Target, SsrA-binding protein from the Parcubacteria group: MKPIENKYVRSSYDLLDCFEAGLVLHGAEVKSIKKGAVHLKAAYVILENNQLWLKNTHIAPYQRNNQPHYDPERPRKLLLRRTEINSIIGKLHNAGLTLIPKKVYSKRGLIKVEICLGRGLKKYDKRAKLKKRDLDRETARELKQKR

Starting design, a 78-residue minibinder: GESPQEAEAKIARQAALRYELVDLMDQYEAAGDDAAKRQEIKNKGLAVAKQINEVEVKDEYAIEEKQEVLDDFERVTQ

Predicted complex (target, then binder):
């Protein structure tokens, strides 16, 4: 499958450390994700009972008739090494950071998510970042047109 | 039979074991030509594979995911 990126994360956050995590999924959810039926726009990660949970991720039902009680926005547990979880707990406690999913991808048939610590951007900083992105895209277009 | 909580716990346990096996496959490939290290990692993977088979899941898609990771482990380690 192609990686599914949260394209809003770069415009909303300064990203710091990133970690590769597994997801506890139902098999039907894996099928939906592999078809691209997943939305990350408002997704975030929380710490609850010393475990990390992916929230506000919409995974469409696969073959709805087989899943009459399925909640597409159910919280999903993340799987990380204990040392990584402990490191994240310490950073979240002291720094006012947020965990955000940056992308979802497949590795050896298993669904992985890259989660990153991030600090929210102020409105003014977002504007400067978007202006630079537009400038870079215009420059790239001009270079291609010369050929 | 099985309560919804018991079914969810089994799915979660099998998922954790599958991720451990994938991590072991990565370690196996990273060991390169170190035959002793490869054999040690393979033995750990075989124990994890046994535990994966011991978790009884009824969800058809979870069964497919189990078989896929076990087939990959066999292919990677011969």
């Amino acid at each position: 499958m192609k990686p599914i990126e949260n394209k809003y994360v770069r415009s909303s956050y300064d990203l710091l450390d990133c970690f590769e995590a597994g997801l506890v999924l139902h098999g039907a959810e894996v099928k939906s994700i592999k078809k691209g039926a997943v939305h990350l726009k408002a997704a975030y990660v929380i710490l609850e009972n010393n475990q990390l949970w992916l929230k506000n991720t919409h995974i469409a039902p696969y073959q709805r008739n087989n899943q009459p009680h399925y909640d597409p926005e159910r919280p999903r547990k993340l799987l990380l090494r204990r040392t990584e979880i402990n490191s994240i707990i310490g950073k979240l406690h002291n720094a006012g950071l947020t965990l955000i999913p940056k992308k979802v991808y497949s590795k050896r048939g298993l669904i992985k998510v890259e989660i990153c610590l991030g600090r929210g951007l102020k409105k003014y900083d977002k504007r400067a970042k978007l202006k630079k992105r537009d400038l870079d895209r215009e420059t790239a277009r001009e270079l291609k047109q010369k050929r | 039979g099985e309560s919804p909580q018991e079914a969810e716990a089994k799915i979660a346990r099998q998922a954790a074991l599958r991720y451990e096996l994938v991590d072991l496959m990565d370690q196996y490939e990273a060991a390169g030509d170190d035959a002793a290290k490869r054999q040690e990692i393979k033995n750990k993977g075989l124990a994890v594979a046994k535990q994966i088979n011991e978790v009884e899941v009824k969800d058809e898609y979870a069964i497919e995911e189990k078989q896929e990771v076990l087939d990959d482990f066999e292919r990677v380690t011969q």

The site spans the target's G22 to K31 and K107 to K112, along with Y62, Q63, R74, K77, L79 and R81. It mixes positive side chains with hydrophobic ones, and the binder meets it with helices 1 and 3. All structures and binding outcomes here are computed, and none is measured in an assay.

## Variant 1: E8H

E8H likely makes the binder looser than the starting design. In helix 1, E8 hydrogen-bonds to target H26 and forms a salt bridge with target R74. A mostly neutral histidine would lose that charge pairing, though the variant cannot be placed reliably enough to tell.

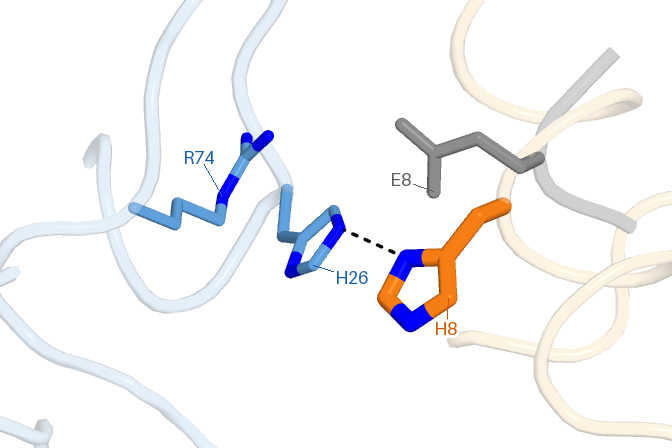
E8H beside target H26 and R74, with the old side chain gray, the new one orange and target residues blue. The close-ups each come from a single predicted structure, whose polar contacts are dashed; only those that persist from model to model count as bonds in the text.

## Variant 2: Y61R

Swapped into the starting design, Y61R severely impairs predicted binding. In helix 3, Y61 rests against target G27, A28, K31 and Y62 and hydrogen-bonds to target Q63. The variant's pose is uncertain, but arginine plausibly sacrifices the ring's broad contact while bringing positive charge near target K31.

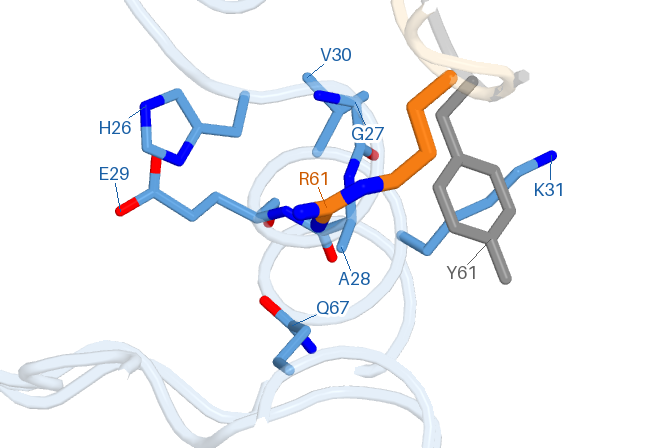
Y61R laid onto the earlier pose, near target G27, A28 and K31.

## Variant 3: Y19F and E64Q

For Y19F with E64Q, the predicted verdict is neutral. In helix 1, Y19 lies against target G22, L79, L110 and K112 and hydrogen-bonds to the backbone of target L23 and I111. Phenylalanine, lacking the hydroxyl, keeps only the G22 and K112 contacts. In helix 3, Q64 gives up the salt bridge to target K31. The contacts do not explain why these losses cost so little, and neither mutation is kept.

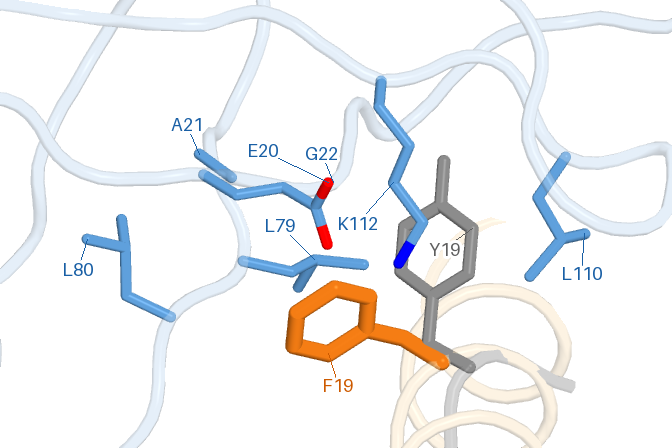
Y19F among target G22, L79, L110 and K112.

## Variant 4: A12R

Computationally, the A12R binder compares very unfavorably with the starting design. A12, in helix 1, only grazes target V24. No dependable pose emerges for arginine, which may be too long or too positive for a spot near target R74.

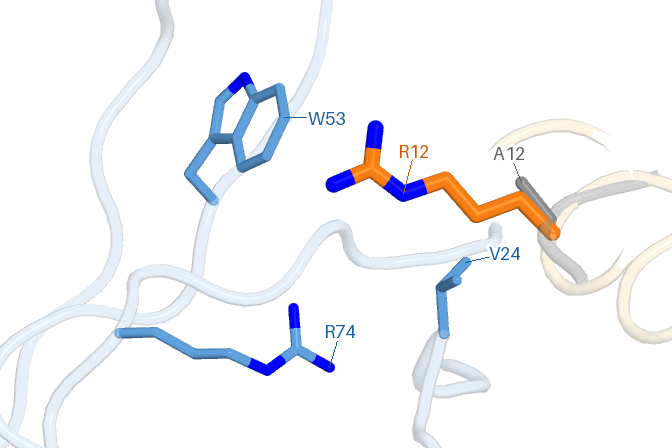
A12R laid onto the earlier pose, near target V24, W53 and R74.

## Variant 5: D72W

The D72W variant is predicted to perform worse than the starting design. D72, in helix 3, just reaches target R108. Tryptophan removes a compatible negative charge and adds considerable bulk. Either could matter, as the variant's placement is unresolved.

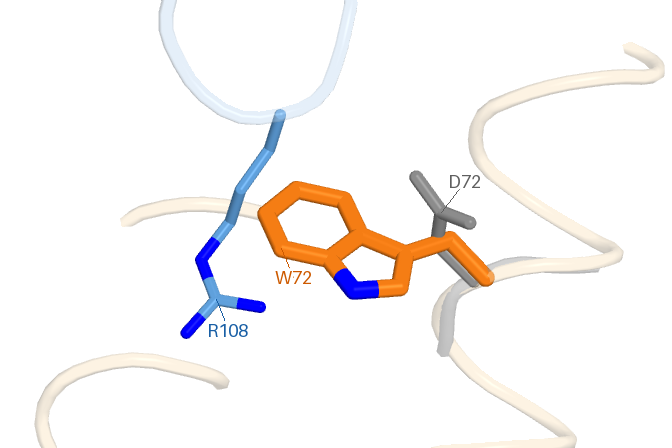
D72W laid onto the earlier pose, beside target R108.

## Variant 6: E29A

The binder carrying E29A shows about the same predicted affinity as the starting design. Alanine removes a salt bridge from helix 1 to target R108, while binder E8 gains packing on target H26. The bridge may be dispensable because binder D26 also pairs with R108. The mutation is not kept.

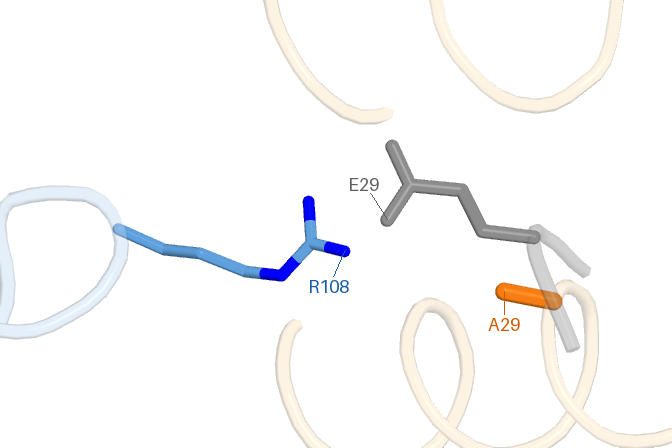
E29A beside target R108.

## Variant 7: A12E and E56K

Together, A12E and E56K likely make the binder much tighter, and this variant becomes the best design so far. Where alanine only brushed target V24, E12 packs against target V24 and K77 and forms a salt bridge with K77. Binder position 56, in a loop, has no lasting target contact before or after. The contacts point to E12, but neither mutation is tested alone.

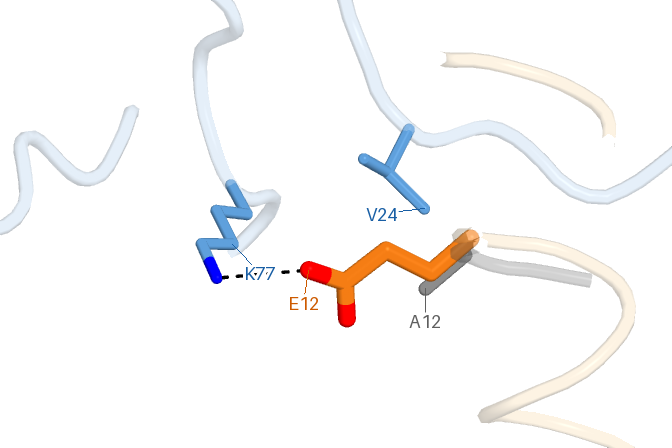
A12E with target V24 and K77.

## Variant 8: E64M

Swapped into the best design so far, E64M sharply impairs predicted binding. Methionine cannot replace the salt bridge from E64 to target K31, and the pose becomes unreliable. Glutamine also lacks the charge yet is tolerated alongside Y19F, so the trouble may be a hydrophobic side chain at a polar spot.

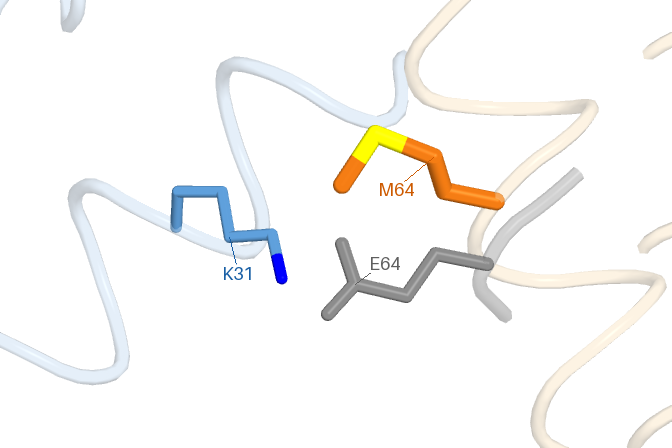
E64M beside target K31.

## Variant 9: R18A

For R18A, the predicted verdict is favorable, making this the best design so far. Both arginine and alanine at this helix 1 position pack against target L110. Shortening the side chain thus preserves the contact, and probably helps by removing bulk and positive charge next to a basic surface.

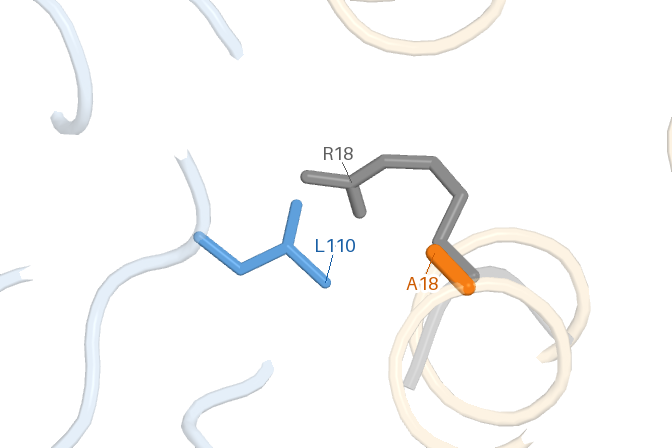
R18A against target L110.

## Variant 10: E12R

Computationally, the E12R binder falls far behind the best design so far. E12 packs on target V24 and pairs with target K77, whereas arginine again yields no trustworthy pose. Its showing against both alanine and glutamate suggests that a long, positive side chain is unwelcome beside K77.

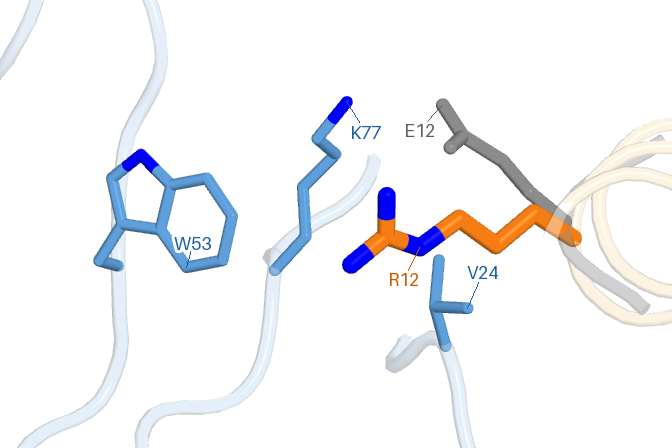
E12R laid onto the earlier pose, near target V24, W53 and K77.

## Variant 11: D59S

The D59S variant is predicted to perform far worse than the best design so far. D59 sits in a binder loop and makes only glancing contact with target G27, and the serine variant has no reliable pose. So small a contact does not explain the loss. Aspartate might help shape the approach to helix 3.

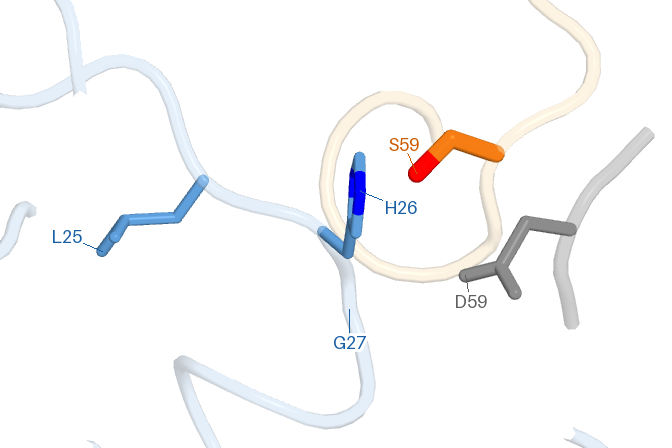
D59S near target L25, H26 and G27.

## Variant 12: D72Y

Compared with the best design so far, the D72Y binder shows a loss of predicted affinity. Tyrosine packs against target R108 and G109, where aspartate had only a faint contact with R108. Binder E68 also gains a salt bridge to target K34 and packing on G109, and binder V69 reaches target L110. The added contacts do not account for the result. As with tryptophan, losing the negative charge may outweigh anything a ring offers.

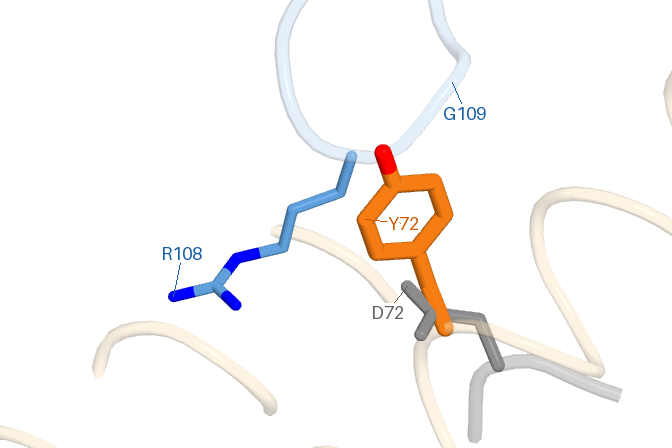
D72Y with target R108 and G109.

## Variant 13: D26M

D26M likely makes the binder much looser than the best design so far. From helix 1, D26 forms salt bridges with both target K107 and R108, while methionine merely skims K107. Binder D59 gains a hydrogen bond to the backbone of target G27, apparently too little to offset the lost charge pairing.

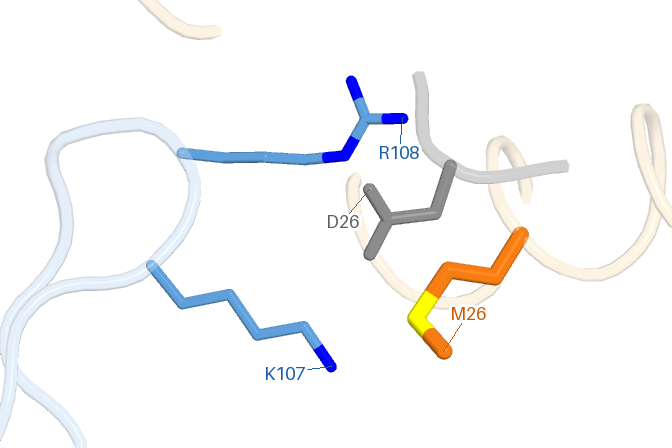
D26M beside target K107 and R108.

## Variant 14: A18S

Swapped into the best design so far, A18S leaves predicted binding essentially unaltered. Serine sits against target L110 just as alanine does, suggesting that a small side chain suffices, polar or not. Alanine stays.

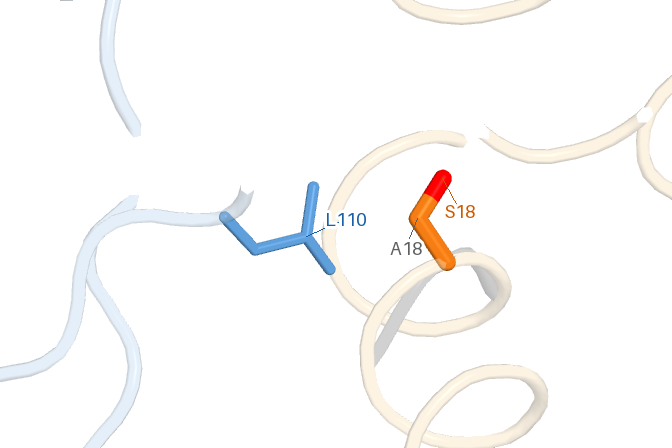
A18S against target L110.

## Variant 15: Y61K and E65M

For Y61K with E65M, the predicted verdict is strongly unfavorable. Beforehand, Y61 covers target G27, A28, K31 and Y62, and E65, also in helix 3, leans on target L110. The variant cannot be positioned with confidence. Trading the ring for a positive side chain echoes Y61R, but the two mutations' effects cannot be separated.

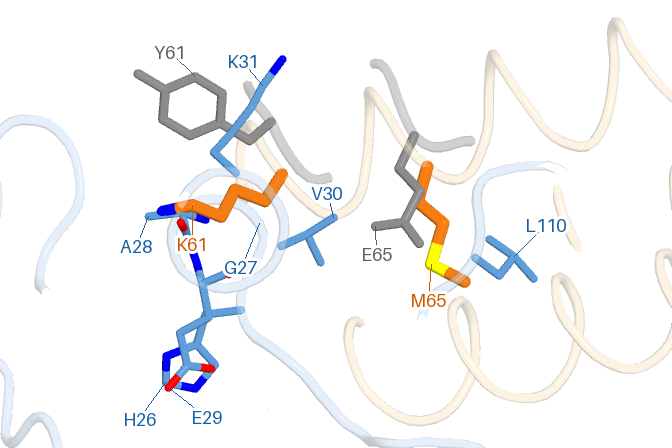
Y61K and E65M laid onto the earlier pose, near target G27, A28, K31 and L110.

## Variant 16: A62L

Computationally, the A62L binder compares favorably with the best design so far and takes its place. In helix 3, alanine hardly reaches target G27, whereas leucine packs against target H26 and G27. Binder D59 gains a hydrogen bond to the G27 backbone, and binder V69 contacts target L110. Leucine probably fills spare room over the glycine, helping the helix settle.

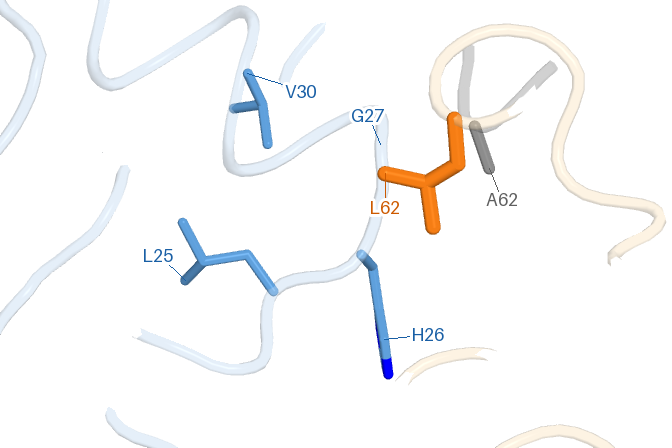
A62L near target L25, H26, G27 and V30.

## Variant 17: D59S with L62

With L62 in place, the D59S variant is again predicted to perform far worse than the best design so far. Serine loses the hydrogen bond to the backbone of target G27 and makes no stable contact. Further away, binder E12 stops packing on target K77. Binder Y19 loses its hydrogen bond to target L23 and its packing on target L110, and picks up target L80. These shifts suggest that D59 helps set the whole pose, which would also fit the earlier D59S result.

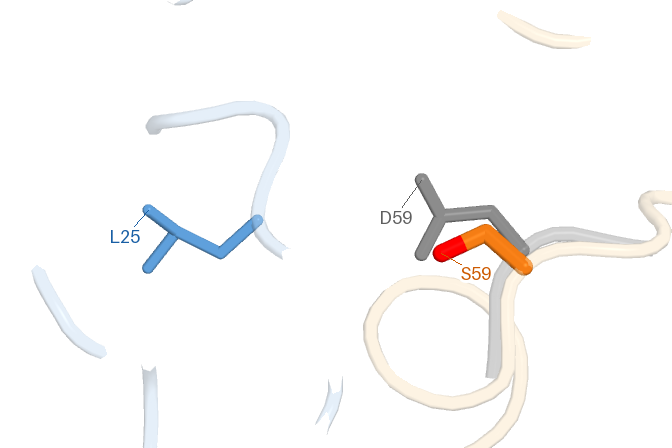
D59S near target L25, with the old binder laid onto the new pose.

## What the target wants

The best design overall is variant 16, carrying A12E, R18A, E56K and A62L. It is predicted to bind far better than the starting design, with a confidently modelled interface.

Final design: GESPQEAEAKIERQAALAYELVDLMDQYEAAGDDAAKRQEIKNKGLAVAKQINEVKVKDEYLIEEKQEVLDDFERVTQ

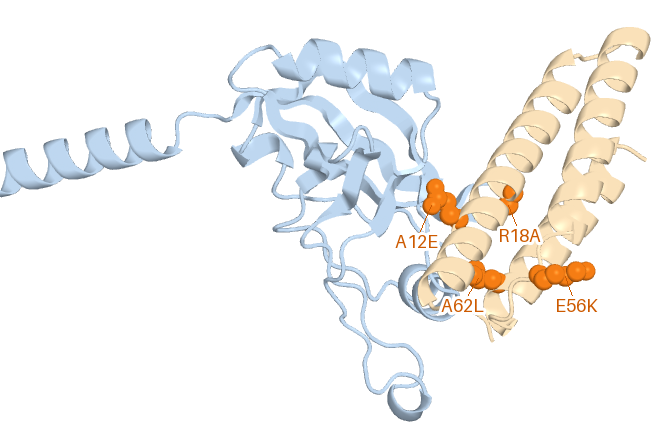
The final complex, with the target pale blue, the binder pale orange and side chains that differ from the start as orange spheres.

The predictions favor acidic side chains facing the target's positive ones, especially binder D26 at target K107 and R108, and binder E12, introduced with E56K, at target K77. They also favor keeping binder E8 by target H26, and binder D72, which pairs with target R108 in the final model. Binder E29 appears dispensable.

Around target G27, the predictions favor a close fit from binder Y61 and L62, with D59 bonding to the backbone. Binder position 18 does best with a small side chain against target L110, and position 64 with a polar one by target K31. Binder Y19 makes extensive contacts, although phenylalanine is tolerated together with E64Q.

On the binder, the predictions argue against arginine at 12 or 18, positive side chains at 61, histidine at 8, methionine at 26 or 64, serine at 59, and large aromatic rings at 72, even when a ring adds contacts.